# Reshaping a nanobody against Nitrospira TonB

This site on the energy transducer TonB from Nitrospira sp. poses a mixed chemical problem. A binder has to cover greasy side chains where helix meets sheet, satisfy the backbone of an exposed strand, and accommodate the charged residues around them. All structures here are models, and every verdict on binding comes from a computed assessment of the interface, with nothing measured.

Target: MSPSSTSPNTPVASSGSQQSANIDYRWLTTLMAKWIEGLDKRYPPALRAEGIEGKVTLIALLHEDGSLSNVRIAKGSGNATLDQVALEDVRNGPPVKLDHPLERPQISVKLSISYDLRAAR

Starting nanobody: QVQLQQSGGGLVQAGGSLRLSCAASGRTSSLYYTGWFRQAPGKEREFVGGIDLDDGSTTYADSVRGRFTISRDDAKATVYLQMNSLKPEDTAVYYCATGNFLFDARNESAYRIWGQGTQVTVSS

A model of the two together, with the target as the first chain:
């Protein structure tokens, strides 16, 4: 019995990963966008005072129970402190309350987390 | 709140070129990927191509590879679709789409925010 997919570094970009024709994942996209927007982002006060902003792109595995695992940076912000905070904010975030089946045990996802001064107002 | 405004399009003869624009407004700092889709009358919407806003890398559907090019202007938060060597089968409404979450760049349901659509008509 051979494992089907083994690479943890493969980014989401393949149209062939969907097993069932016509599975509509708009519910997941909407849910995840709201989850990201509602995440408790701990913008470091020292960086905020210095006017340092950033975007961190993370990759993770989303599981059927709503947990995220293997959270890692796909593209850093250029600031190591923001990158570490983004990792922690996502890792410490609440489980995603999935309201439909994923139709697979896990799915690789990319998340964009931004720290900007307009949000601080 | 992010909104996408499309421009460009129109009628062109086969072999011609058009450039479509997709301008984002609002809190655009968290956007990371923009995709282009198209829908011909009576057909399912299909992926055309997309661009990763982090590193500029692009991906294209086989039917447009070598003819279409996606580029961006980060200062204007705008993505462009340059369509060359147009064929009648490229006739469709073209849509751009984006978001801050992605699981499959080719799956239209992975995109939360959509432009209004732009008609492209290629006459023979």
């Amino acid at each position: 019995m051979s494992p089907s997919s083994t690479s943890p570094n493969t980014p989401v970009a393949s149209s062939g990963s969907q097993q069932s024709a016509n599975i509509d994942y708009r519910w997941l996209t909407t849910l995840m966008a709201k989850w990201i927007e509602g995440l408790d982002k701990r913008y470091p006060p020292a960086l905020r005072a210095e006017g340092i902003e950033g975007k961190v792109t993370l990759i993770a595995l989303l599981h059927e129970d709503g947990s995220l695992s293997n959270v890692r940076i796909a593209k850093g912000s250029g600031n190591a402190t923001l990158d570490q905070v983004a990792l922690e904010d996502v890792r410490n975030g609440p489980p995603v309350k999935l309201d439909h089946p994923l139709e697979r045990p896990q799915i690789s996802v990319k998340l964009s987390i931004s720290y900007d001064l307009r949000a601080a107002r | 709140q992010v909104q996408l405004q499309q421009s460009g399009g129109g009628l062109v003869q086969a072999g011609g070129s058009l450039r479509l624009s997709c301008a984002a407004s609002g809190r655009t700092s968290s956007l990371y990927y923009t995709g282009w889709f198209r829908q011909a009358p009576g057909k399912e919407r299909e992926f055309v191509g997309g661009i990763d806003l982090d590193d500029g890398s692009t991906t294209y559907a086989d039917s447009v590879r070598g003819r279409f090019t996606i580029s961006r202007d980060d200062a204007k938060a705008t993505v462009y679709l340059q369509m060359n060597s147009l064929k009648p089968e490229d006739t469709a409404v073209y849509y751009c789409a984006t978001g801050n979450f992605l699981f499959d760049a080719r799956n239209e349901s992975a995109y939360r925010i959509w432009g209004q659509g732009t008609q492209v008509t290629v006459s023979s």

Numbering runs sequentially along each chain, without antibody conventions. At the start, binder N100 and L102 in CDR3 pair backbone to backbone with target S112 and K110. Binder F101 lies against target L28, T29, M32, I36, V109 and L111, while CDR1 and CDR2 reach across the sheet toward target K55 and T57.

## R112L

When introduced into this binder, R112L is predicted to improve binding. The CDR3 arginine rests on target A33 and forms a salt bridge with E37; leucine gives up both and settles against T29 and T30 on the same helix. An exposed ion pair may be worth little once desolvation is paid for. This becomes the running best.

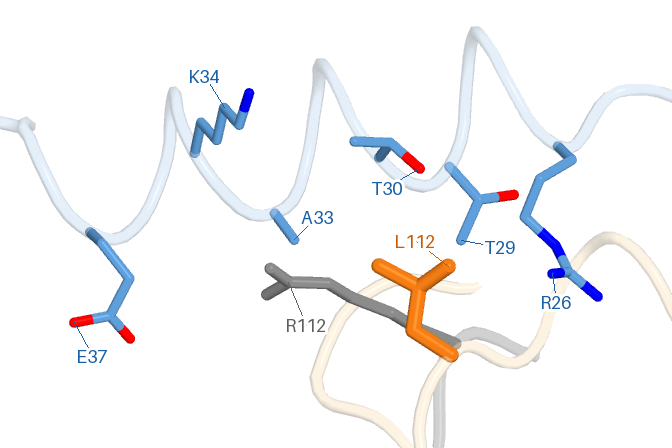
R112L near target T29, T30, A33 and E37, with the old side chain gray, the new one orange and target residues blue. Here and below, any dashes link polar atoms that lie close in one sampled model; the text follows the consensus of the predictions, so the two can differ.

## F103W

In this binder, F103W does not appreciably alter predicted binding. Either CDR3 ring lies against target Y25 and I107, and tryptophan adds a hydrogen bond to target T29. Binder R27 also gains a salt bridge to target D116. The additions bring no clear return, and phenylalanine stays.

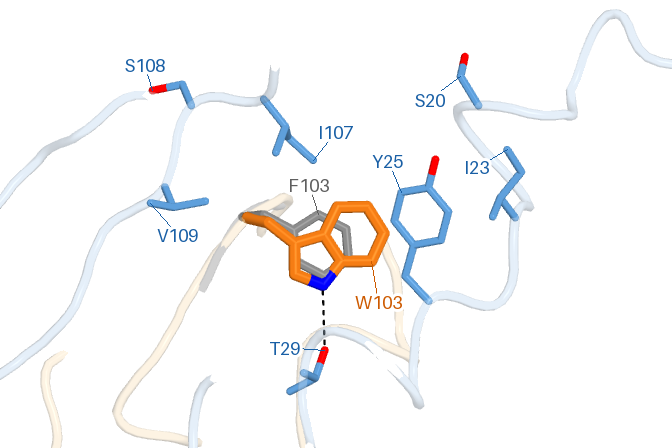
F103W with target I23, Y25, T29 and I107.

## A110S

Given A110S, the binder is expected to bind much as before. This CDR3 position only grazes target T29 with either side chain, so the hydroxyl apparently has little to do. The change is set aside.

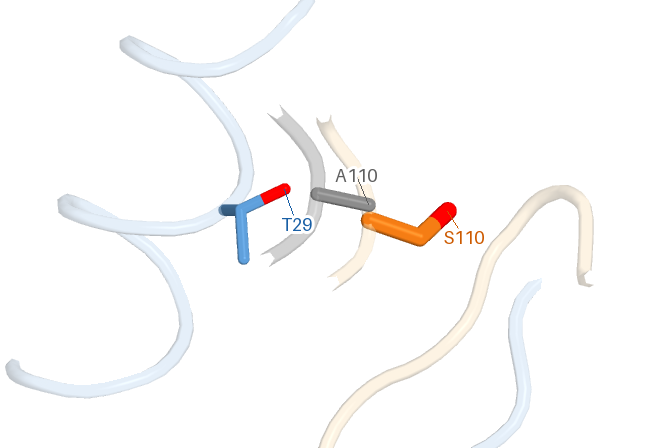
A110S beside target T29.

## F103W, A110S and L112A

Together, F103W, A110S and L112A make the binder more potent than the running best in the prediction. W103 now sits against target I23 and Y25, where phenylalanine meets Y25 and I107. S110 still just brushes target T29, and A112 withdraws from T29 and T30 to a glancing contact with T29. Binder N100 gains packing against target I36.

The first two changes are neutral singly, but L112A is not tested alone, so I cannot separate its effect from cooperation among them. All three carry forward.

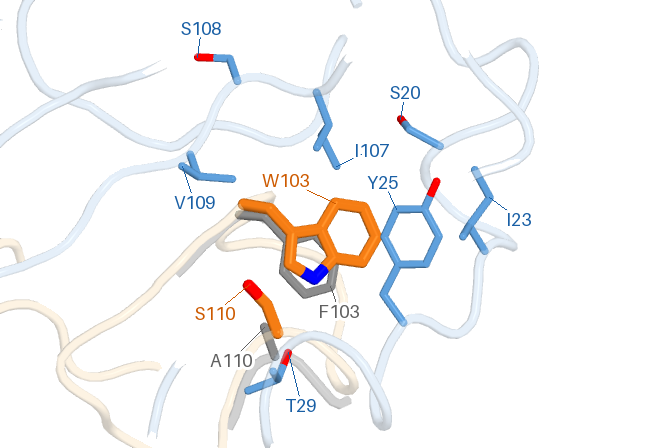
F103W and A110S with target I23, Y25, T29 and I107.

## L53M

Introducing L53M has essentially no effect on computed binding. Leucine and methionine both skim target K55 from CDR2, so the more flexible chain finds nothing new. Leucine stays.

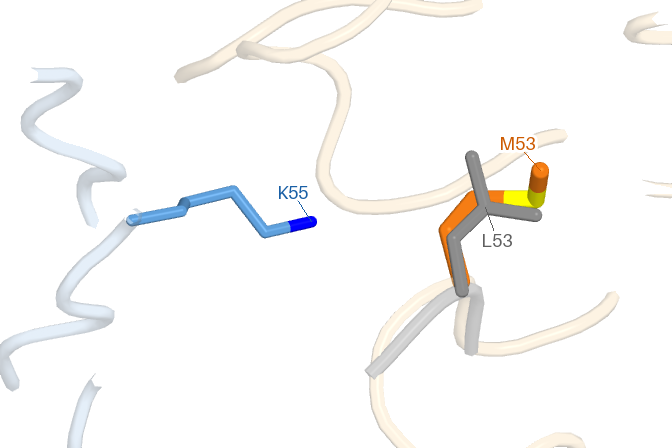
L53M beside target K55.

## L53E

In this binder, L53E leaves predicted binding about the same. One might expect glutamate to pair with target K55, but it makes no stable contact. Elsewhere, binder D104 gains a hydrogen bond to target S20. Position 53 looks peripheral, and the running best stands.

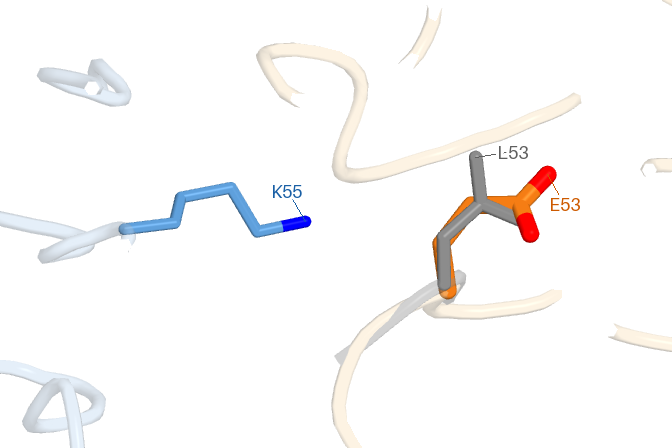
L53E and target K55.

## D54E

If the binder is given D54E, it is predicted to bind worse. The CDR2 aspartate forms a salt bridge with target K55, hydrogen-bonds to T57 and packs against K75. Glutamate keeps the last two but loses the bridge, perhaps because the extra methylene misplaces its carboxylate. Binder R27 also leaves target A119 and approaches the like charge of target K41, so the cost may not be entirely local. Aspartate is retained.

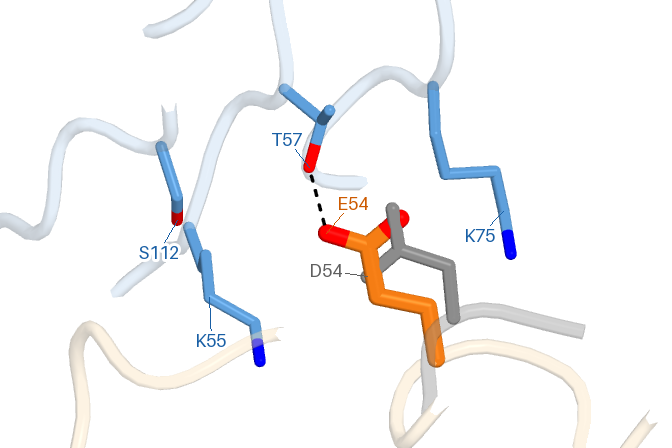
D54E with target K55, T57 and K75.

## R27P, Y32K and Y111F

R27P, Y32K and Y111F together leave the modelled binder about as potent as the running best. In CDR1, proline drops the arginine's contact with target A119. K32 keeps the tyrosine's packing on target T57 and K110, but loses S112 and brings positive charge close to K110. In CDR3, either ring at 111 hardly reaches target T29. Binder F101 gains packing on target L111, so gains and losses may cancel. None is kept.

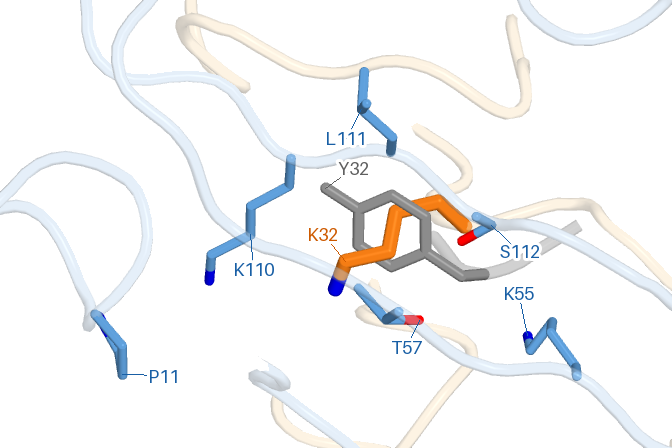
Y32K with target T57, K110 and S112.

## N107S

When introduced into this binder, N107S severely impairs predicted binding. The CDR3 asparagine hydrogen-bonds to the backbone of target S20, A21 and I23, whereas serine holds no lasting contact. Binder W103 and S109 also lose packing on target I23 and D24 respectively, and R27 leaves target A119. A new salt bridge from binder D52 to target K110 does not compensate.

I infer that the amide has the reach and hydrogen-bonding groups to hold this target segment against CDR3. Asparagine stays.

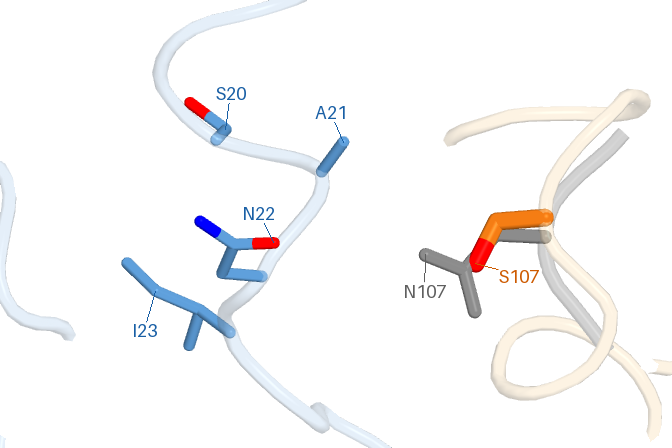
N107S with target S20, A21 and I23.

## D55K

In this binder, D55K makes little difference to computed binding. The CDR2 aspartate has no consistent partner, and lysine only grazes target A74. That probably explains why a charge reversal is tolerated. It is not adopted.

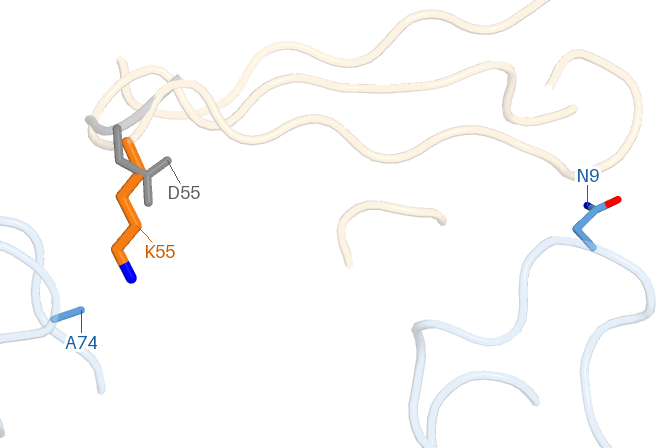
D55K near target A74.

## R106M

Given R106M, the binder is expected to bind better. Neither side chain at this CDR3 position makes a persistent contact with the target, so the contacts do not explain the gain. Methionine joins the running best.

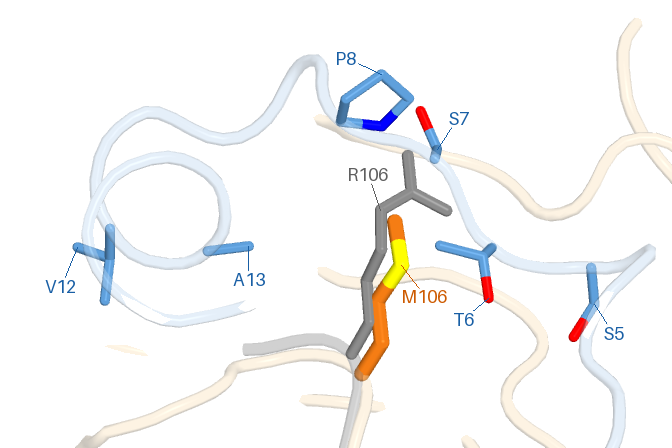
R106M with target S5, T6, S7, P8, V12 and A13.

## L102Y

L102Y renders the binder far less potent than the running best in the prediction. Tyrosine preserves the backbone pairing with target K110 and adds packing against it, but the pose shifts. Binder E108 loses its salt bridge to target R26, while binder D54 gains a backbone hydrogen bond to target K75 and W103 picks up target I107.

The larger ring may be hard to fit at this central CDR3 position without moving the binder, despite the added contacts. Leucine remains.

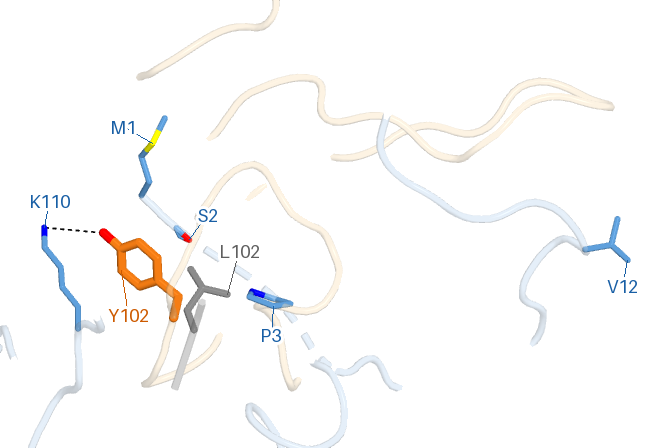
L102Y with target K110, M1, S2, P3 and V12.

## S30N

Introducing S30N has no real effect on predicted binding. The CDR1 residue keeps its backbone hydrogen bond to target S112, an interaction that needs no particular side chain. Asparagine adds packing on target S114 without evident benefit, and serine stays.

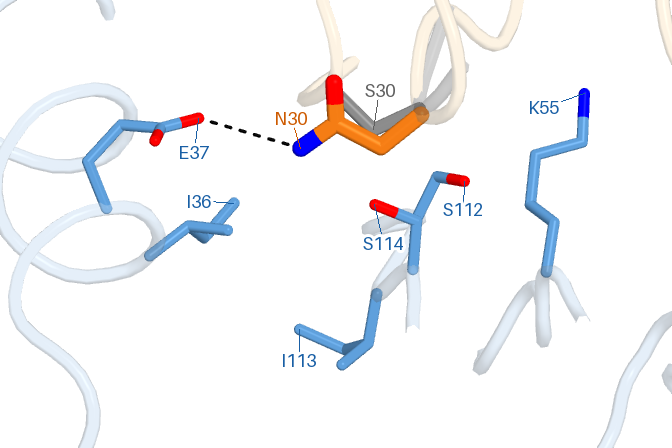
S30N with target S112 and S114.

## S29Y, L31F, Y33F and D54G

In this binder, S29Y, L31F, Y33F and D54G together boost predicted binding, and the pose shifts. In CDR1, position 29 trades hydrogen bonds to target S114 and D116 for packing and a hydrogen bond to target E37. Position 31 loses its backbone hydrogen bond to target K55 and now merely brushes it. Where Y33 has no stable contact, F33 lies across target T57, K110, L111 and S112. In CDR2, G54 gives up the K55 salt bridge and only skims target T57 and K75.

The neighbours adjust. Binder Y32 leaves target K110, packs on K55 and hydrogen-bonds to T57, while binder D52 bridges to K110. The hydrogen bond from binder S30 to target S112 disappears, as does the bridge from binder E108 to target R26.

Aromatic coverage of the sheet plausibly outweighs the lost polar contacts, though no single change can take the credit. Evidently the D54 salt bridge is dispensable in this arrangement. All four carry forward.

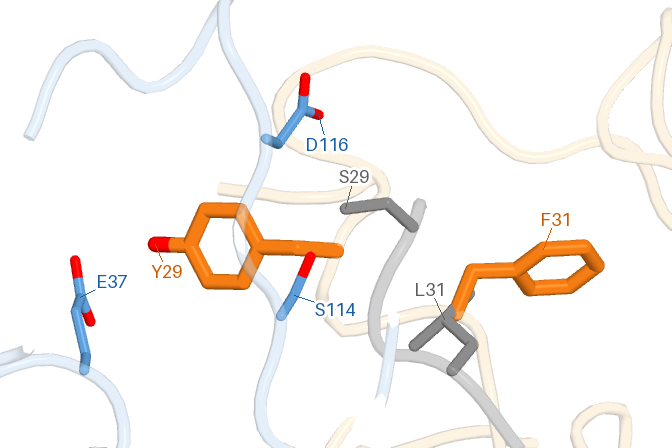
S29Y and L31F with target E37, S114 and D116.

## F33Y, M106R and N107D

Given F33Y, M106R and N107D, the binder is predicted to bind far worse. No reliable pose emerges, so the new contacts cannot be read. In the running best, F33 covers the sheet, M106 has no steady partner, and N107 hydrogen-bonds to the backbone of target I23.

Aspartate lacks the amide's donor group, which makes N107D a suspect consistent with N107S. However, the restored hydroxyl at 33 may not suit the new packing, and M106R undoes an earlier gain. The causes cannot be separated, and none is kept.

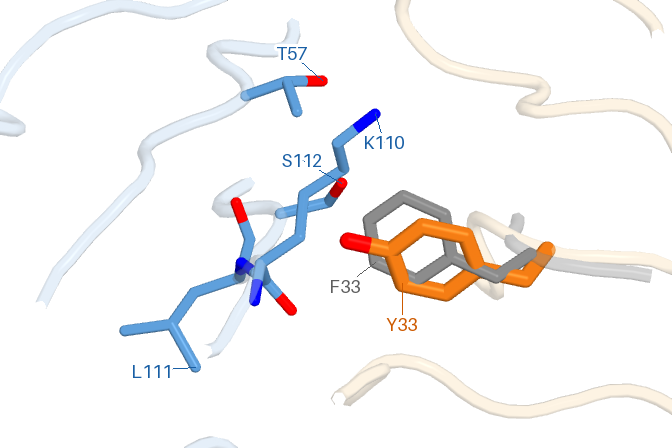
F33Y with target T57, K110, L111 and S112.

## What the predictions favor

The overall best design carries S29Y, L31F, Y33F, D54G, F103W, R106M, A110S and R112A relative to the start. It is predicted to bind far better, with a confidently modelled interface.

Final nanobody: QVQLQQSGGGLVQAGGSLRLSCAASGRTYSFYFTGWFRQAPGKEREFVGGIDLGDGSTTYADSVRGRFTISRDDAKATVYLQMNSLKPEDTAVYYCATGNFLWDAMNESSYAIWGQGTQVTVSS

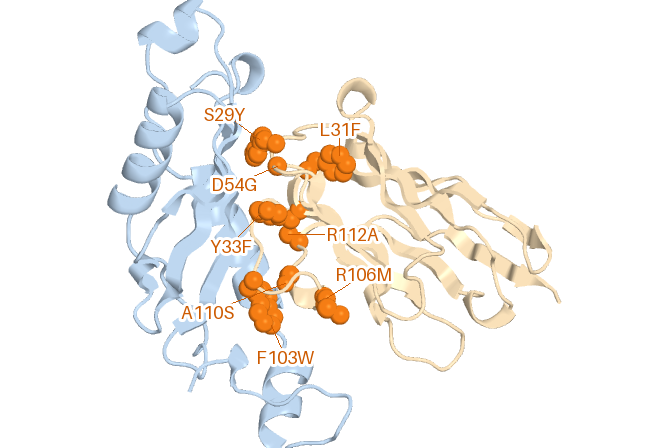
The final complex, with the target pale blue, the binder pale orange and side chains that differ from the start as orange spheres.

The predictions favor a CDR3 that pairs with the target strand through N100 and L102, with F101 against the hydrophobic patch and an aromatic ring at 103 beside target Y25. They favor asparagine at 107 to engage the backbone around target I23, while binder S109, never varied, bonds to the backbone of target Y25. Methionine at 106 and an uncharged residue at 112 are preferred to arginine.

In the best model, binder Y32 and F33 cover the sheet, Y29 meets target E37, and D52 pairs with target K110, an arrangement that arrives as a set. Binder positions 30, 53, 55 and 110 tolerate the alternatives tried. The changes to avoid are tyrosine at 102, glutamate at 54 and loss of the amide at 107.